# Reading a minibinder interface on rat beta-microseminoprotein

The target is rat beta-microseminoprotein, a small, cysteine-rich secreted protein.

Target sequence: MKARLGSLLVLATLVTASNAACSIQRLKRLPNEKSDECTDVDGGKHVLNTYWQKNCEWCFCEKTAITCCTKTLIPVSYDKKRCQRQFHSENCTYSVVERTNPGKTCPVNGWTI

Starting binder: KDEEELKEEILEIIIDIAVIIHDYLLYLQEKIMYKFQRKADLNNKKKMKQYMKIMLKMNEMMLIMELIFIFILEELEE

Predicted complex (target, then binder):
């Protein structure tokens, strides 16, 4: 029992920090409803079988649902003392650069969603 | 070893395996996402739909692993 405290802490962290790369918005349609578009949560309208971008996600319109998946990988394993991460909203990516010389990139050994 | 002690050892092994599987699924999602970003054909609706289905399925599998963790932890605490 006592040797398992570290295991339990790791499992609790995994459970509470669930990663959801994609989300689903179920669409409520009547069985006889003719619909060739999706309405997202912001009221935006999109054509069936098309995709779009919002908030650094790729979204796709299907008959029964809108599915959105993240575009952004987050760097987590790098030298945090010498380097810092920078977010680039124009393409939804992170880069990792030296704090004192931002023109120089740092190696990244791990990414997460 | 008595039967209860053996049960606890087996449940701990199952937890360890579930953690390994969960971490591997996260790794695969990252790798698939990285490869898709580098060579994505944004005009190909079929490939985009396929990518999103795979990513969603992997999320569902990770959720199942998390539920297994919770269930076994509750069993061990009793």

The site spans the target's N-terminal helix, the loop after it, strands bearing Y51, W58 and F60, and a patch around L73 and the C-terminus. The 78-residue binder meets it with two helices joined by a loop. All structures and changes in binding here come from computation, not experiment. Each variant is made from, and compared with, the best design so far, called the parent sequence.

## E30I

Q: What happens when E30I puts isoleucine into the binder's first helix?

A: The modelled interaction gets stronger, and I30 enters the parent sequence. The glutamate lay against target L73 and W111; isoleucine keeps both and also reaches T112 and I113. This largely nonpolar patch probably suits a hydrocarbon side chain better than a charge that prefers water.

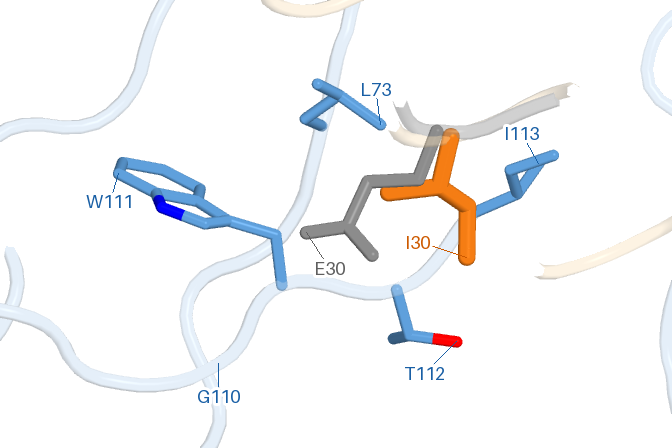
E30I beside target L73, W111, T112 and I113, with the old side chain gray, the new one orange and target residues blue. The close-ups each come from a single predicted structure, whose polar contacts are dashed; the text counts only contacts that most of the models share.

## K49R and M52F

Q: How does the binder fare with K49R and M52F in its second helix?

A: The pair is predicted to be beneficial, and both are kept. Binder R49 gives up the lysine's contact with target F60 and forms a backbone hydrogen bond with target Y51. Binder F52 retains the methionine's contacts with target W58, C59, F60, T67 and C69 and adds Y51. The binder also settles differently, bringing its F36 and A40 against target W58. A ring plausibly suits this aromatic surface, though the substitutions cannot be credited separately.

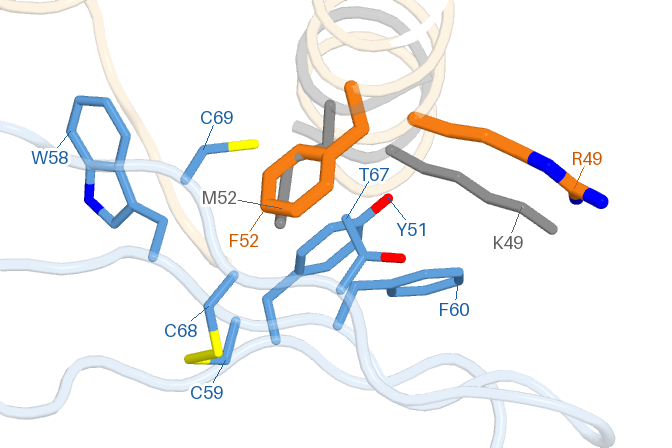
M52F and K49R near target Y51, W58, F60 and C69.

## F52I

Q: What does F52I, exchanging that ring for a branched chain, do?

A: It is predicted to weaken binding, so F52 stays. Isoleucine reaches only target W58 and F60, losing Y51, C59, T67 and C69, while binder F36 and A40 leave target W58. Being hydrophobic seems insufficient here: the side chain also needs reach.

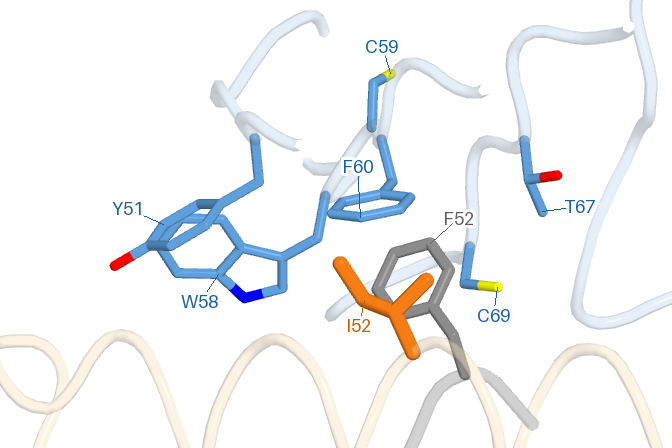
F52I among target Y51, W58, C59, F60, T67 and C69.

## I30E

Q: What follows if I30E returns glutamate to the first helix?

A: The variant is a far poorer predicted binder, and I30 remains. Glutamate hydrogen-bonds to the backbone of target W111 but loses T112 and I113, and binder Y34 parts from target W111. The new bond apparently cannot repay the lost nonpolar contact and the cost of partly burying a charge.

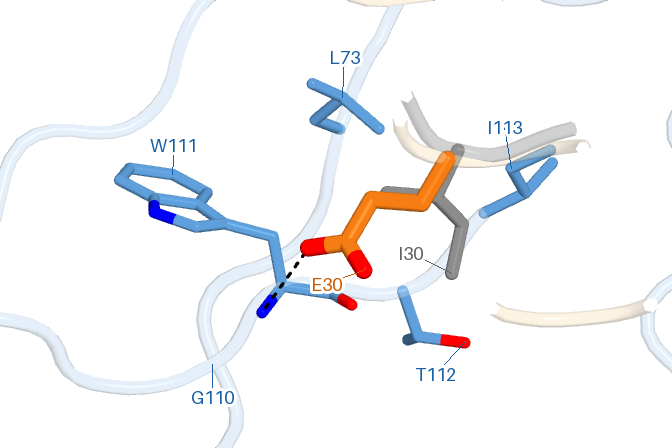
I30E next to target L73, W111, T112 and I113.

## Q29K, L56A, N59D and E77M

Q: What comes of combining Q29K, L56A, N59D and E77M across both helices?

A: Together they are predicted to boost binding, and all are carried forward. Binder K29 keeps target I113 and trades contact with A21 for a hydrogen bond to the N19 backbone. Binder D59 keeps the asparagine's bond to the target's C22 backbone, adds one to A21 and rests against A20 and A21. Binder A56 gives up target I24 and T67, and binder M77 meets target L8 instead of M1. The backbone bonds are a plausible source of the gain, but no single substitution is isolated.

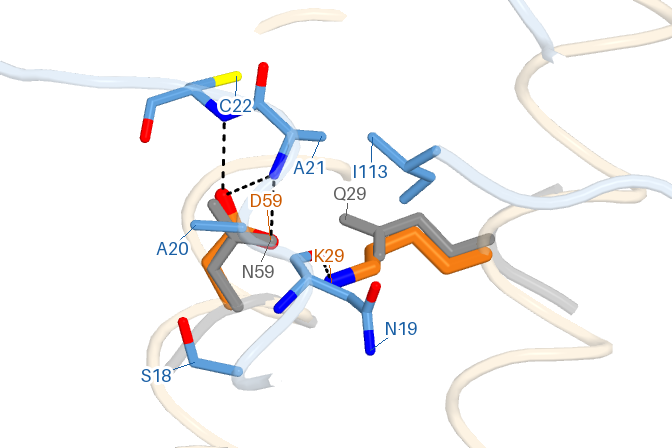
N59D and Q29K around target N19, A20, A21, C22 and I113.

## L42A

Q: How does L42A, which shortens a side chain in the binder's loop, turn out?

A: The modelled interaction gets much weaker, so L42 is retained. Leucine lay across target Y51, W52, Q53 and W58, whereas alanine only grazes W58. The binder's F36, A40 and its own Y51 also lose target W58, suggesting that the leucine seats this whole end of the binder.

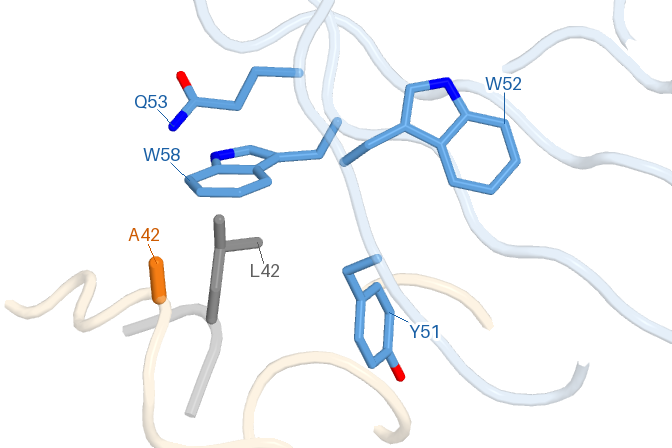
L42A facing target Y51, W52, Q53 and W58.

## D59Y

Q: What is the effect of D59Y in the second helix?

A: It is predicted to be strongly deleterious and is dropped. The variant cannot be placed reliably on the target, so its contacts are unknown. Aspartate, like asparagine before it, hydrogen-bonded to target backbone at A21 and C22; a bulky tyrosine probably cannot fit the same arrangement.

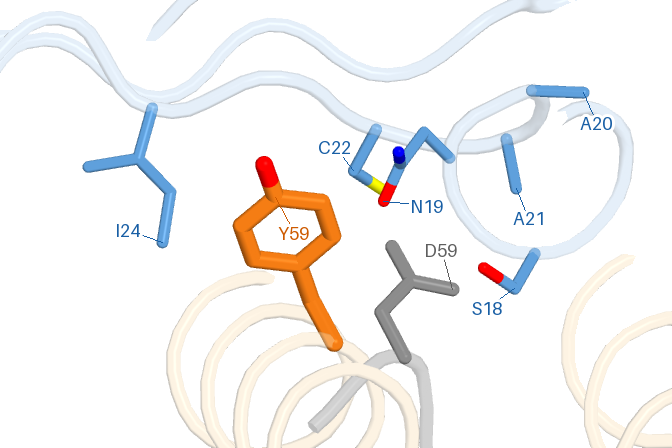
D59Y close to target A20, A21 and C22.

## E12W, K29M, M33I and Y34V

Q: How do E12W, K29M, M33I and Y34V act together in the first helix?

A: They are predicted to diminish binding, and none is kept. Binder W12 gains target R4 and S7, and binder I33 keeps target L73 and I113. However, binder M29 loses the bond to the target's N19 backbone, and binder V34 loses target W111 and only brushes L73. Either loss could contribute.

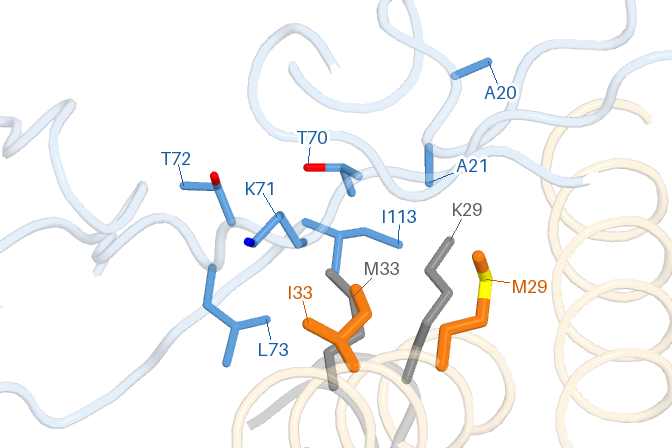
M33I and K29M near target A21, L73 and I113.

## Q37N

Q: What does Q37N, a shorter amide late in the first helix, change?

A: This variant is a better predicted binder and becomes the parent sequence. Asparagine preserves the glutamine's hydrogen bond to the target's K71 backbone, nestles against K71 and adds a hydrogen bond to target W58. The shorter side chain seems to place its amide where it can bridge both, outweighing small losses elsewhere.

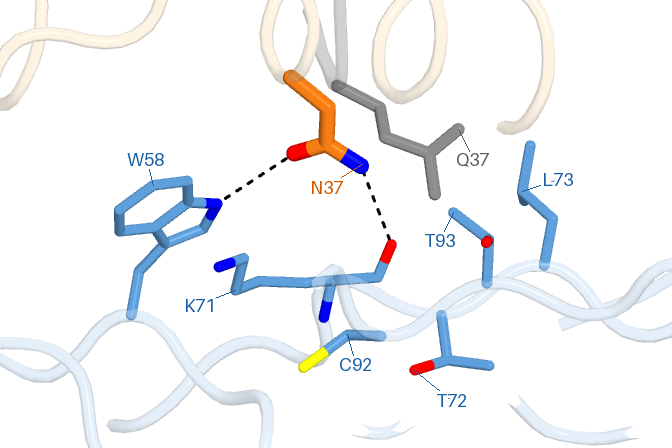
Q37N with target W58, K71, T72 and L73.

## K45P

Q: How does the design respond to K45P, near the start of the second helix?

A: Predicted binding is greatly weakened, so K45 stays. Lysine hydrogen-bonded to the target's N49 backbone and lay along target Y51; proline makes only glancing contact there. Binder N37 also loses its bond to target W58. Proline cannot donate a hydrogen bond and restricts the backbone, and both may matter.

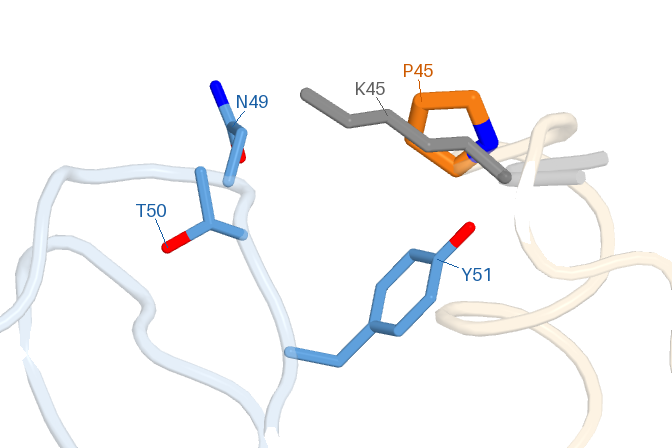
K45P alongside target N49, T50 and Y51.

## I15E

Q: What happens when I15E places a charge in the first helix?

A: The substitution is predicted to be neutral, and the parent sequence stands. Isoleucine touched target V10, while glutamate finds no lasting partner. That contact with the target's helix appears to contribute little.

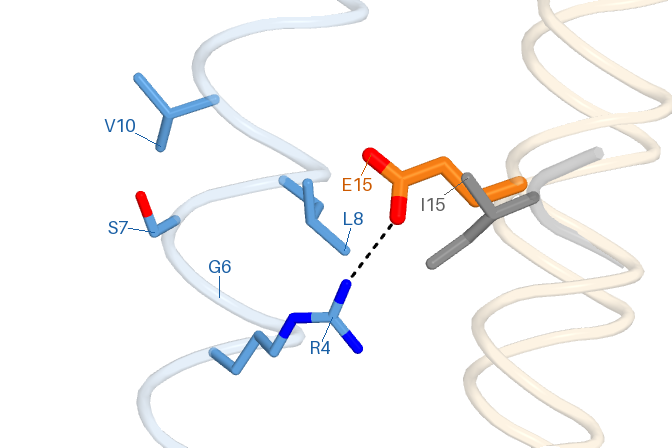
I15E opposite target S7, L8 and V10.

## L63K

Q: And L63K, which places a charge in the second helix?

A: The modelled interaction is essentially unchanged, and L63 remains. Neither side chain consistently touches the target, which probably explains the tolerance.

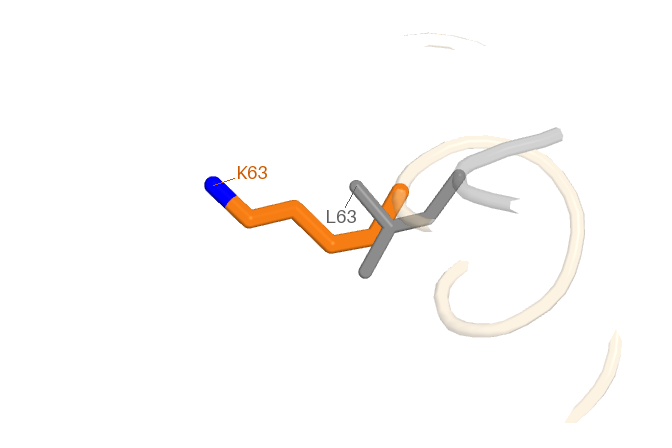
L63K, with no target residue near enough to be drawn.

## E8K and M77D

Q: What do E8K and M77D, near opposite ends of the binder, do?

A: Predicted binding stays about level, and neither is adopted. Binder E8 only skimmed target M1, and K8 makes no persistent contact. Binder M77 no longer holds target L8 in this parent sequence, and D77 has no partner either. Both positions seem peripheral.

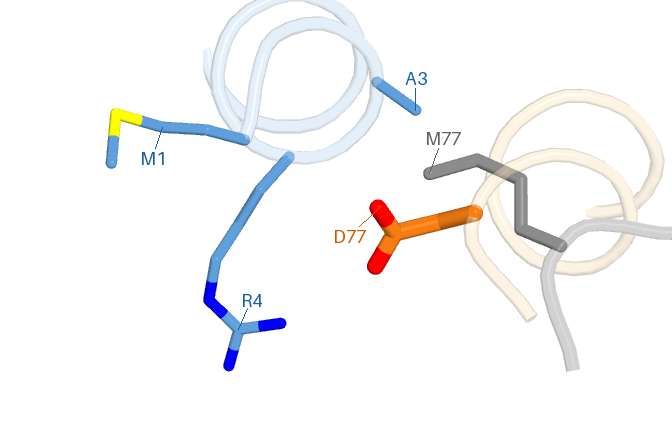
M77D near target M1, A3 and R4, with the old binder laid onto the new pose.

## L26D, L42F, M48E and E66K

Q: How does a variant carrying L26D, L42F, M48E and E66K fare?

A: It is a much poorer predicted binder and is discarded. No dependable complex emerges, so only the old contacts offer clues. Binder L26 met target N19 and I113, binder L42 and M48 both met target Y51 and W58, and binder E66 hardly reached target L14. Charges replacing nonpolar contacts, or crowding by phenylalanine, could be responsible.

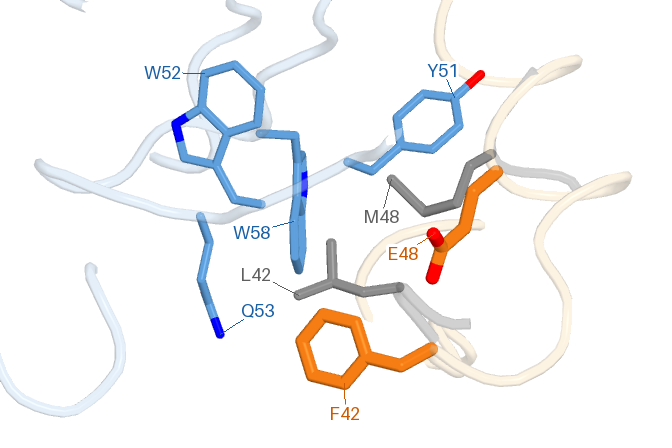
L42F and M48E by target Y51, W52, Q53 and W58, with the variant laid onto the earlier design's pose.

## M55L

Q: What results from M55L, a swap between similar side chains in the second helix?

A: It is predicted to diminish binding sharply, so M55 is kept. The local contacts do not explain this, since leucine touches target A21 and C22 more fully than methionine did. Farther away, binder N37 and K45 lose their hydrogen bonds to target W58 and N49. Perhaps the branched side chain nudges the binder out of position.

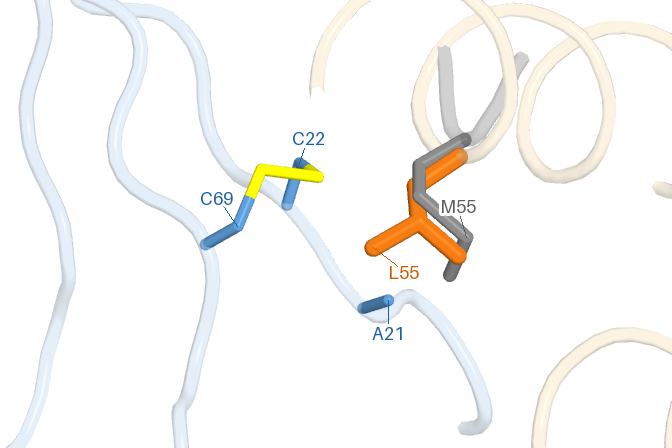
M55L beside target A21, C22 and C69.

## K45V

Q: How does valine serve in the second helix, in K45V?

A: The modelled interaction gets weaker, and lysine is retained. Valine stays against target Y51 and makes a backbone hydrogen bond with it, but the bond to target N49 disappears, as does binder N37's bond to target W58. Proline lost these too, suggesting that the position benefits from a long hydrogen-bond donor.

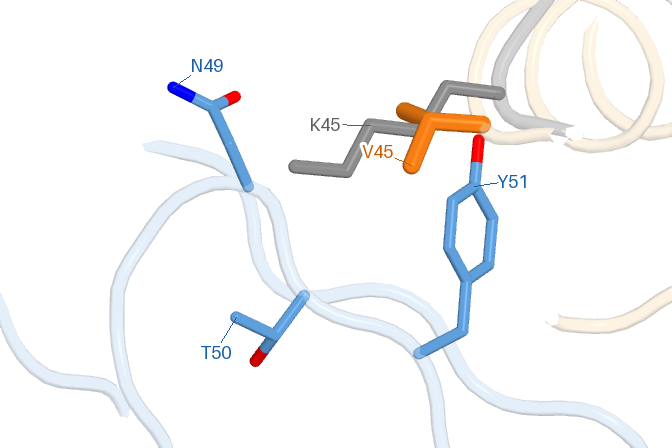
K45V next to target N49, T50 and Y51.

## K29M

Q: What does K29M do on its own in the first helix?

A: It is predicted to be highly deleterious and is not kept. Methionine still touches target I113, but its side chain cannot bond to the N19 backbone. The binder moves, and its L26, A40 and L42 lose target N19, W58 and W52, respectively. The lysine's amino group likely helps fix the binder's position. The earlier combination containing K29M cost less, but had other substitutions and a different parent sequence.

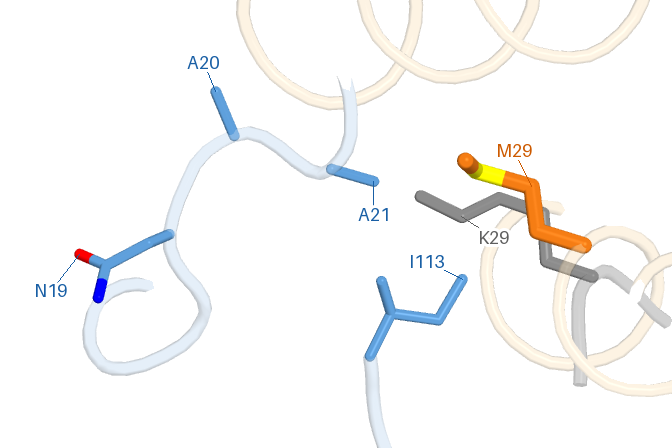
K29M near target N19, A20, A21 and I113.

## What this target wants

The best design overall is the one that emerged with Q37N. It carries Q29K, E30I, Q37N, K49R, M52F, L56A, N59D and E77M, and is a far better predicted binder than the start, with a confidently modelled interface.

Final binder: KDEEELKEEILEIIIDIAVIIHDYLLYLKIKIMYKFNRKADLNNKKKMRQYFKIMAKMDEMMLIMELIFIFILEELME

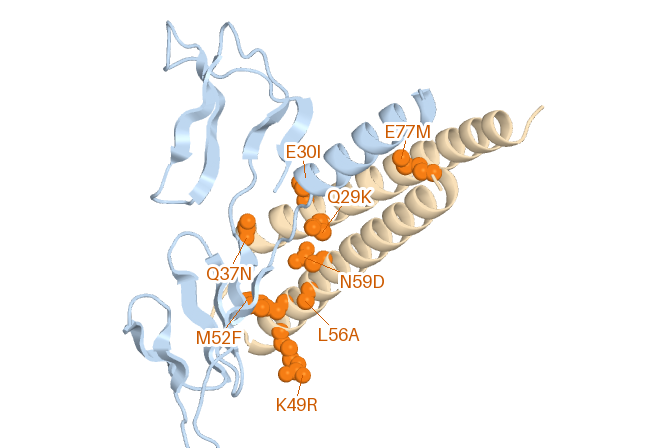
The whole final complex, with the target pale blue, the binder pale orange and side chains that differ from the start as orange spheres.

The predictions favor nonpolar coverage of two target patches. Against target L73, W111 and I113, they favor isoleucine at binder position 30, flanked by L26 and M33. Against target Y51, W58 and F60, they favor a broad ring at binder position 52 and a leucine-sized side chain at 42, with F36 and M48 alongside.

They also favor polar side chains that reach target backbone: binder K29 to target N19, binder K45 to target N49, binder D59 to target A21 and C22, and binder N37 to target K71, with a further bond to W58. Binder positions 8, 15, 63 and 77 appear to tolerate the charges tried.

For predicted binding, the changes to avoid in the binder are glutamate at 30, shorter side chains at 42 or 52, a bulky ring at 59, nonpolar replacements for the lysines at 29 and 45, and even the modest change from methionine to leucine at 55.